Client: A lone tryptophan sits among the largely hydrophobic helices of my target site, on an IS1595 family transposase from Paenibacillus.

The target sequence is: METAAMSGDYESFCDRFASESACAAALFSAKWPAGFVCPRCSHTQAYALRCRRLLYECSGCGHQTSLLVGTVMEGSRTPLRKWFLAMFLISRPEKGTSAI

My starting design, a 93-residue minibinder, is: SKRKKVDKLFDKLQDLIEKKKKKMIKKGEVPEELEDIFKSGKIKKFLKKLKEQVKGIFSGENVSDAKVPLIILRLLMSGKPKKIVQEILEVVN

Folding the sequences together gives this model.
């Protein structure tokens, strides 16, 4: 087998974060590790609104909140996947960067 | 202070990231779909925003929202940035 390990690392990352929904799931788990919590009324049920980017509507009080509110990505038009991939590629070890 | 320490750590992180970015551009290693991000200063601006949100943790902001910047930092937990990111995460612990 050839040195597919380097390609495999990149391909494995792309497979995990192939879509906006996959990237959004990672952020969701960070923001709401025990599931959605409405910032207005603390209700734990919400509907995902597909007509607007990453918007949720609390089923208890009707408050609408975005996954991205209060985050570094708030107001950004750049897809989450591009940010995730960019950060991954930048942090990845590089051949030929050894001190000797 | 913790805010001052985070500032210094982020400056080091940004320097490493800018060097890696320039190297990738020079070597033609930037995927076509990411060229607009790499060649536009967006990464520098993004990291500056990330720094400000992490520093906001020390001013008593909502803890739930503050954890999302930490997920972004964890994406940088390999290669040369890893140690710096670990130090940042320990300061905000």
């Amino acid at each position: 087998m050839e040195t597919a390990a380097m390609s495999g690392d990149y391909e494995s990352f792309c497979d995990r974060f192939a879509s906006e929904s996959a990237c959004a799931a990672a952020l969701f788990s960070a923001k709401w590790p025990a599931g959605f919590v409405c910032p207005r009324c603390s209700h734990t049920q919400a509907y995902a609104l597909r007509c607007r980017r990453l918007l949720y509507e609390c089923s208890g009080c009707g408050h609408q909140t975005s996954l991205l509110v209060g985050t570094v990505m708030e107001g950004s038009r750049t897809p989450l996947r591009k940010w995730f991939l960019a950060m991954f590629l930048i942090s990845r070890p590089e051949k030929g960067t050894s001190a000797i | 202070s913790k805010r001052k320490k985070v500032d210094k750590l982020f400056d080091k992180l940004q320097d490493l990231i800018e060097k890696k970015k320039k190297k990738m551009i020079k070597k033609g290693e930037v995927p076509e779909e990411l060229e607009d991000i790499f060649k536009s200063g967006k990464i520098k601006k993004f990291l500056k925003k990330l720094k400000e949100q992490v520093k906001g943790i020390f001013s008593g902001e909502n803890v739930s929202d503050a954890k999302v910047p930490l997920i972004i930092l964890r994406l940088l937990m390999s290669g040369k940035p890893k140690k710096i990111v670990q130090e940042i995460l320990e300061v905000v612990n």

Consultant: All structures and effects here are computed, with each outcome resting on how a model rates the predicted interface. That tryptophan, the target's Trp83, lies against the binder's second and third helices.

Client: What does F38W do in the binder's second helix?

Consultant: It is predicted to be neutral. Tryptophan covers the target's Ala86 and Ile90 just as phenylalanine does, so the larger ring seems to fit without adding much. The starting design remains the parent sequence.

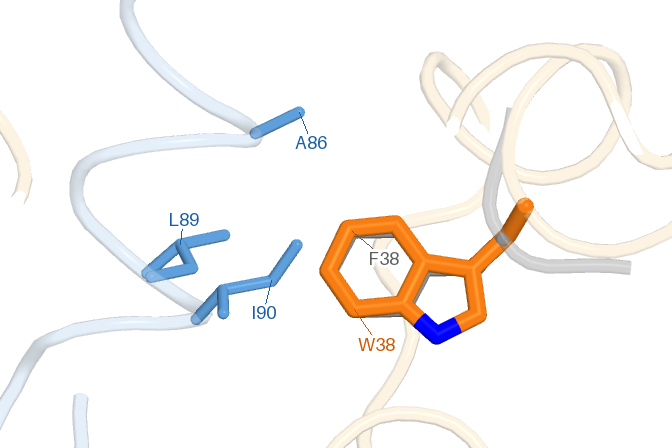
F38W with the target's Ala86, Leu89 and Ile90, showing the old side chain in gray, the new one in orange and target residues in blue. These views use one predicted model apiece and draw its polar contacts as dashes; a bond that most other predictions lack is treated as absent in the text.

Client: And E29A/F46L, in a loop and the third helix?

Consultant: That variant is expected to hurt and is dropped. The binder's Glu29 has no stable target contact, whereas its Phe46 rests on the target's Val72, Met73, Trp83 and Met87. Losing that ring is a plausible cause, but the variant cannot be placed reliably, and the changes are not separated.

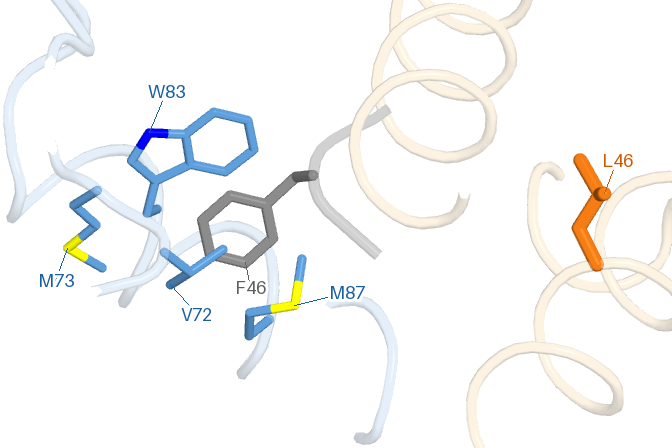
F46L laid onto the earlier design's pose, near the target's Val72, Met73, Trp83 and Met87.

Client: What about L75E/K83E, in the fourth and fifth helices?

Consultant: The pair is predicted to strengthen binding greatly and becomes the parent sequence. The binder's Leu75 touches the target's Phe84 and Met87, with a backbone hydrogen bond to Ser91; Glu75 instead forms a salt bridge with the target's Arg16. Binder position 83 makes no lasting contact either way. Charge pairing may explain the gain, though neither change can take the credit alone.

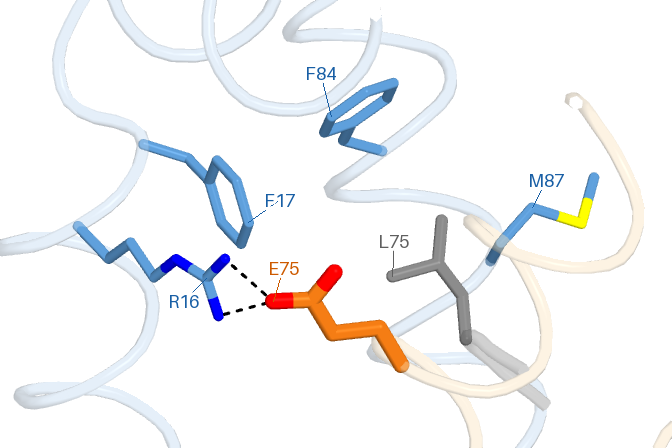
L75E with the target's Arg16, Phe17, Phe84 and Met87.

Client: How does D65W/I72Y fare in the fourth helix?

Consultant: It is predicted to be harmful, so it is not kept. Trp65 stays against the target's Lys31 and Gly70 but forfeits aspartate's salt bridge to Lys31. Tyr72 keeps isoleucine's partners, the target's Ala26, Leu27, Ala30 and Phe84, and adds a hydrogen bond to the Ala26 backbone. Lost charge or extra bulk could be responsible.

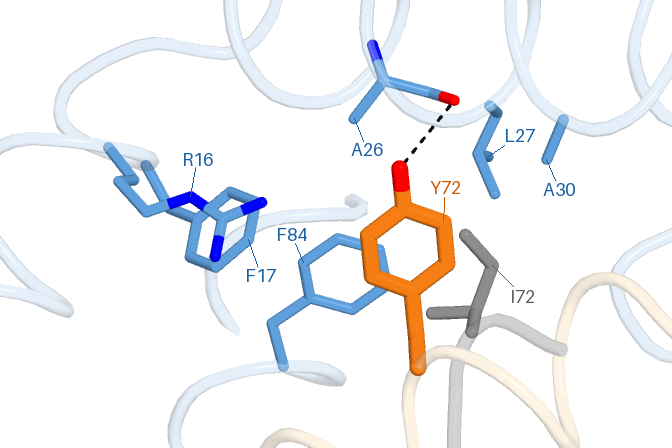
I72Y with the target's Ala26, Leu27, Ala30 and Phe84.

Client: Does K23R matter in the first helix?

Consultant: It is predicted to be harmless, with no gain to carry forward. Lysine only grazes the target's Glu94, while arginine forms a salt bridge with it. The binder's Lys27 already pairs with that glutamate, which may make another cation redundant.

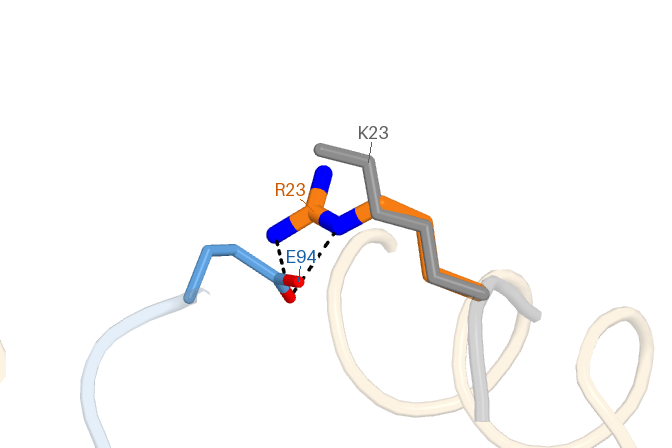
K23R with the target's Glu94.

Client: What happens with P69F in the fourth helix?

Consultant: This change is predicted to be beneficial and joins the parent sequence. Proline touches the target's Thr71 and Val72; phenylalanine keeps both and reaches Leu27, Leu68 and Met73. The ring appears to fill a hydrophobic hollow, and removing proline may also steady the helix.

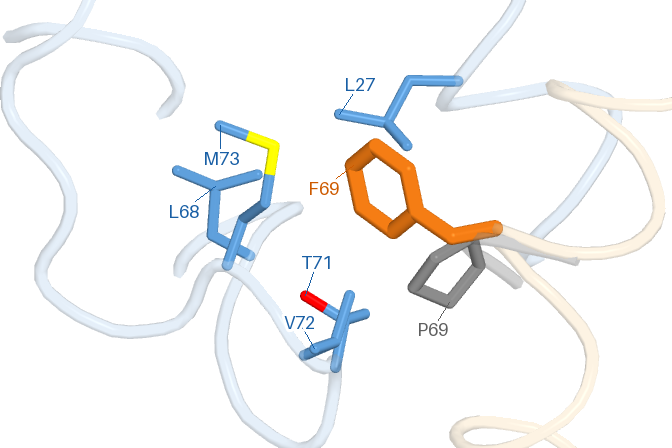
P69F with the target's Leu27, Leu68, Thr71, Val72 and Met73.

Client: And Q53N/F69Y, across the third and fourth helices?

Consultant: Together they are predicted to weaken binding, and both are discarded. The binder's Gln53 hydrogen-bonds to the target backbone at Gly70 and Val72, while the shorter asparagine merely brushes Gly70 and Thr71. Tyr69 gains a hydrogen bond to the backbone of the target's Leu67 but loses Leu68, Val72 and Met73. Either change could be costly.

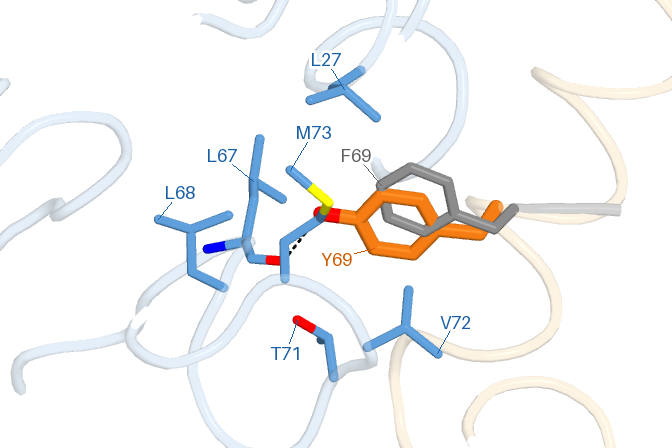
F69Y with the target's Leu27, Leu67, Leu68, Thr71, Val72 and Met73.

Client: What does F38K do?

Consultant: Lysine is expected to hurt, so Phe38 stays. It still meets the target's Ile90 but loses Ala86, as does the binder's neighboring Ile37. A flexible, charged chain is probably a poor cover for this nonpolar patch.

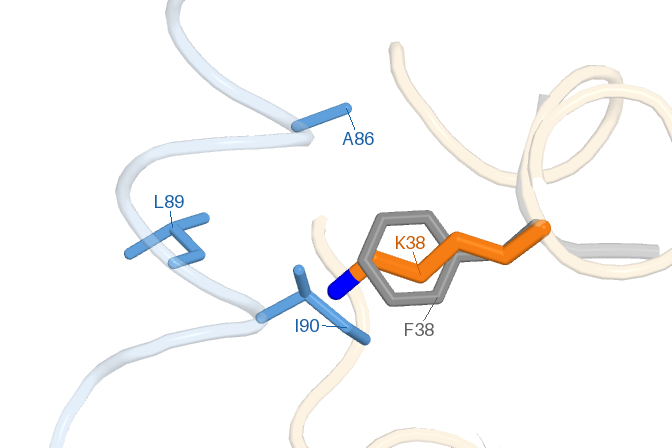
F38K with the target's Ala86, Leu89 and Ile90.

Client: How about F38V/F46H?

Consultant: That variant is predicted to be deleterious and is set aside. Val38 no longer holds the target's Ala86 or Ile90, and His46 retains Val72 and Trp83 but loses Met73. Both changes reduce hydrophobic coverage, a likely cause, though their shares are unknown.

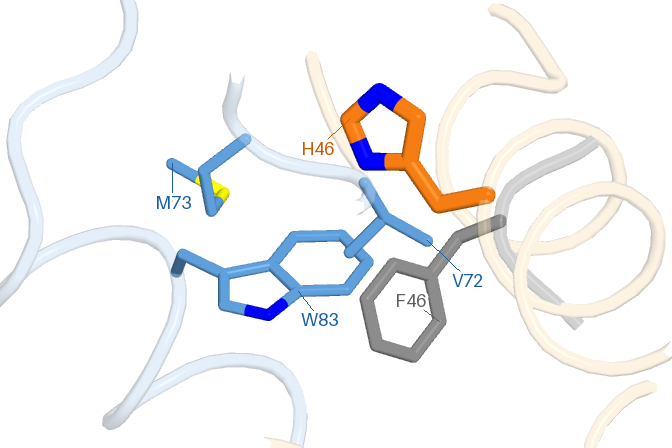
F46H with the target's Val72, Met73 and Trp83.

Client: And L76F, in the loop after the fourth helix?

Consultant: It is predicted to weaken binding, so leucine stays. Leu76 nestles against the target's Phe13, Phe17 and Phe84, and its backbone hydrogen-bonds to Arg92. Phenylalanine adds Met87 and Phe88 but loses that bond, while the binder's Ser78 loses its bond to the Ser91 backbone. The ring may crowd the site despite touching more of it.

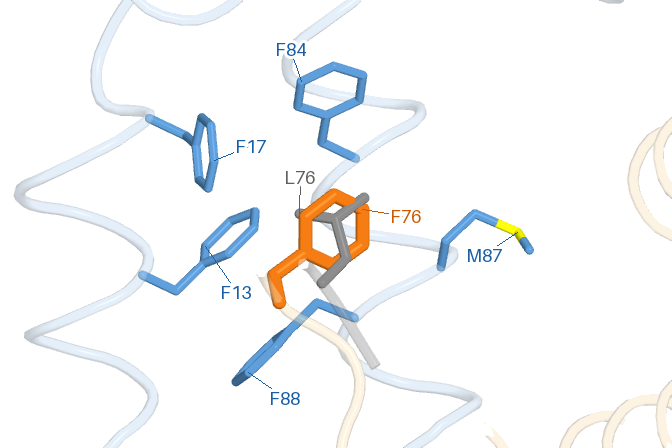
L76F with the target's Phe13, Phe17, Phe84, Met87 and Phe88.

Client: What about I43F/M77I, in the third helix and that same loop?

Consultant: The pair is expected to hurt and is not retained. Phe43 adds the target's Ala86 to isoleucine's Trp83, Met87 and Ile90; Ile77 adds Met87 to methionine's Ser91. However, the binder's Leu76 and Ser78 lose hydrogen bonds to the target's Arg92, suggesting that one or both changes disturb the loop.

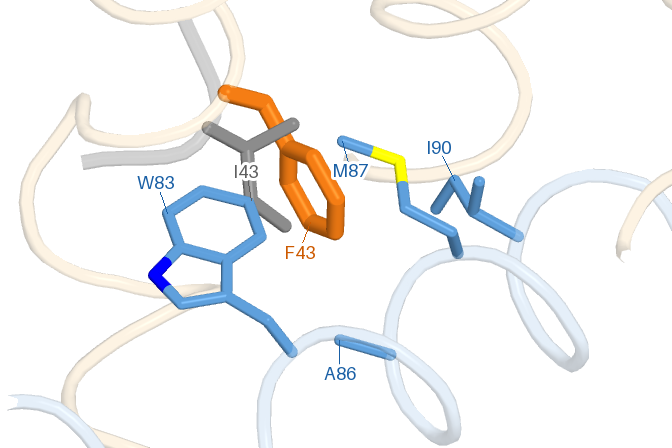
I43F with the target's Trp83, Ala86, Met87 and Ile90.

Client: How does Q53M compare?

Consultant: It is predicted to be neutral, leaving the parent sequence unchanged. Methionine gives up glutamine's hydrogen bonds to the target backbone and lies along Thr71 and Val72. Nonpolar contact apparently compensates, so reach may matter more here than polarity.

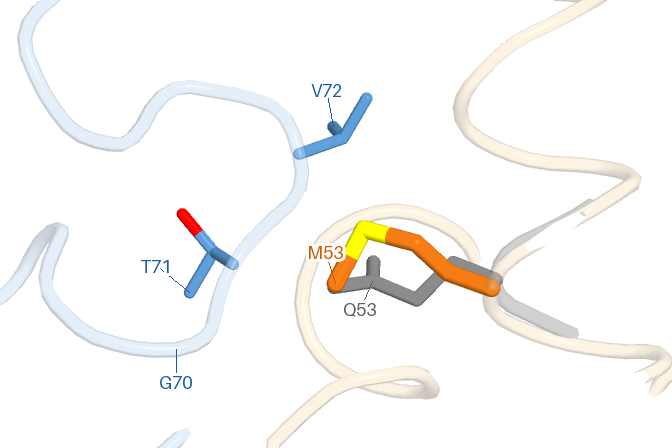
Q53M with the target's Gly70, Thr71 and Val72.

Client: And K49R, in the third helix?

Consultant: Arginine is expected to make no real difference and is not adopted. Both side chains lean on the target's Val72, but only lysine hydrogen-bonds to its backbone. That bond seems dispensable.

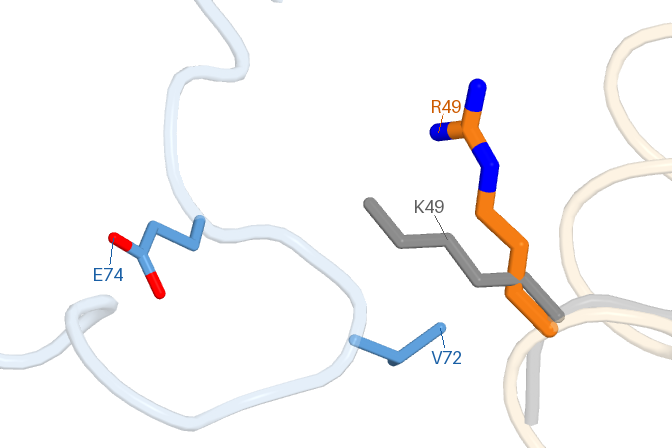
K49R with the target's Val72 and Glu74.

Client: What does F46Y do?

Consultant: The change is predicted to be harmful, so Phe46 remains. Tyrosine keeps the target's Met73 and Trp83 and hydrogen-bonds to Ser76, but leaves Val72. The binder's Ile37 and Lys42 also lose Trp83. Accommodating the hydroxyl probably upsets the packing around that tryptophan.

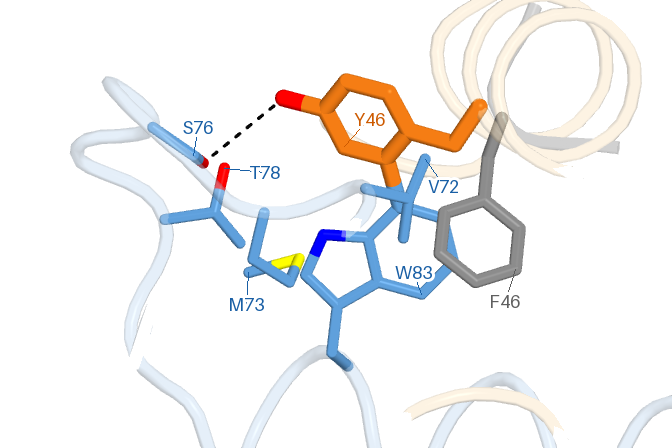
F46Y with the target's Val72, Met73, Ser76, Thr78 and Trp83.

Client: And F38Y?

Consultant: Tyrosine is predicted to be harmless here, though not an improvement to keep. It still covers the target's Ala86 and Ile90 and adds hydrogen bonds to their backbone. Losses nearby may offset these, including the binder's Met24 against Leu89 and its Ile43 against Ile90.

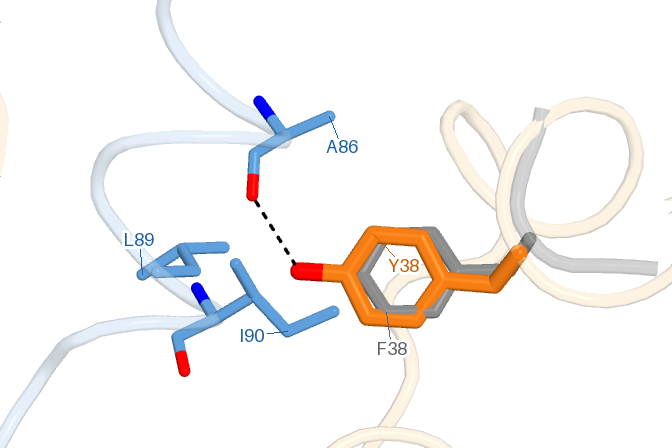
F38Y with the target's Ala86, Leu89 and Ile90.

Client: What about D65L/I71M, in the fourth helix?

Consultant: This variant is predicted to be strongly deleterious and is dropped. Leu65 touches the target's Lys31, Gly70 and Thr71 but cannot form aspartate's salt bridge. Met71 loses isoleucine's hold on the target's Ala30. Both losses could loosen this helix, and neither is isolated.

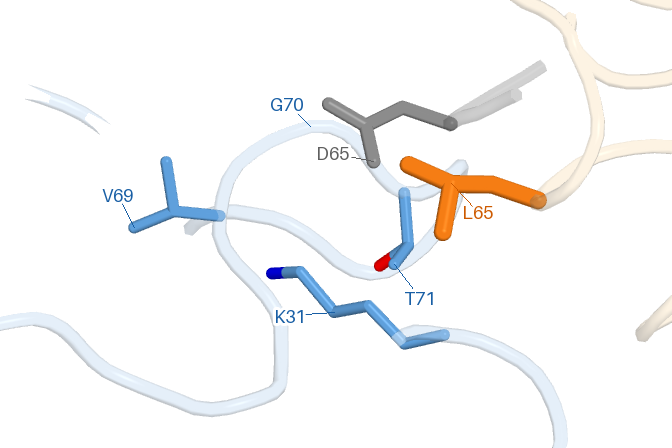
D65L with the target's Lys31, Val69, Gly70 and Thr71.

Client: How does L76I fare?

Consultant: It is predicted to be neutral, so the parent sequence stands. Isoleucine keeps the target's Phe13, Phe17 and Phe84 and adds Met87. It loses the same hydrogen bonds as Phe76, so those losses alone cannot explain phenylalanine's result; size or shape is the likelier reason.

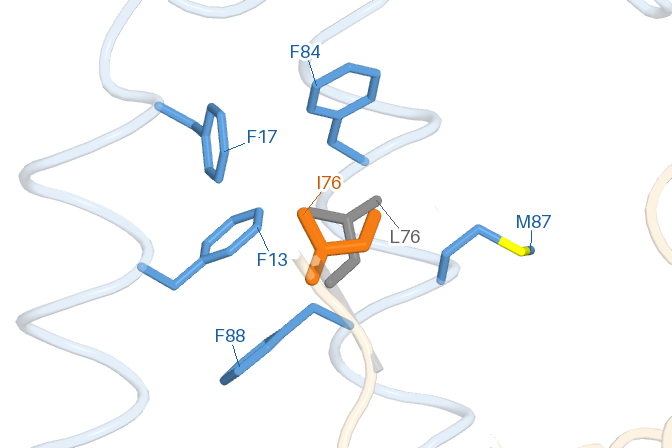
L76I with the target's Phe13, Phe17, Phe84, Met87 and Phe88.

Client: Which design is best overall?

Consultant: The one carrying P69F/L75E/K83E. Its modelled interface is confident, and it is predicted to bind far better than the start.

Its sequence is: SKRKKVDKLFDKLQDLIEKKKKKMIKKGEVPEELEDIFKSGKIKKFLKKLKEQVKGIFSGENVSDAKVFLIILRELMSGKPKEIVQEILEVVN

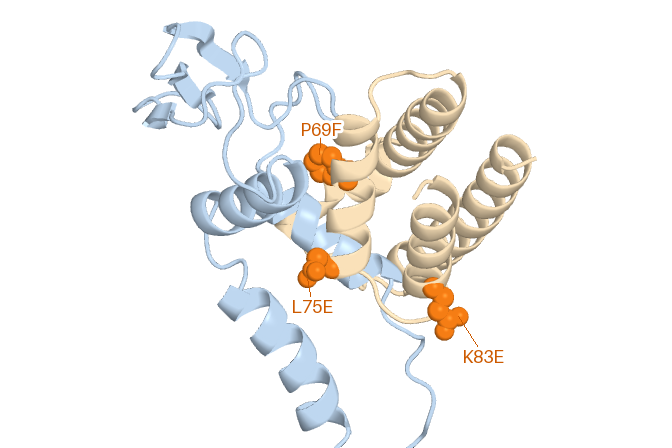
The final complex, with the target in pale blue, the binder in pale orange and side chains that differ from the start as orange spheres.

Client: What does this target want from a binder?

Consultant: The predictions favor a fitted hydrophobic core with charged partners around it. That means phenylalanine at binder position 69, against the target's Leu27 and its Leu68 to Met73 stretch, and at 46, against Trp83. Position 38 suits an aromatic ring over the target's Ala86 and Ile90, while 76 suits leucine or isoleucine among the target's phenylalanines. Position 53 accepts glutamine or methionine, and 23 and 49 accept lysine or arginine.

On evidence from paired changes only, they also favor the binder's Glu75 facing Arg16, together with Glu83, and keeping Asp65 facing Lys31 and the isoleucines at 43, 71 and 72. They disfavor lysine at 38, tyrosine at 46 and phenylalanine at 76, where extra contacts seem not to make up for a poorer fit.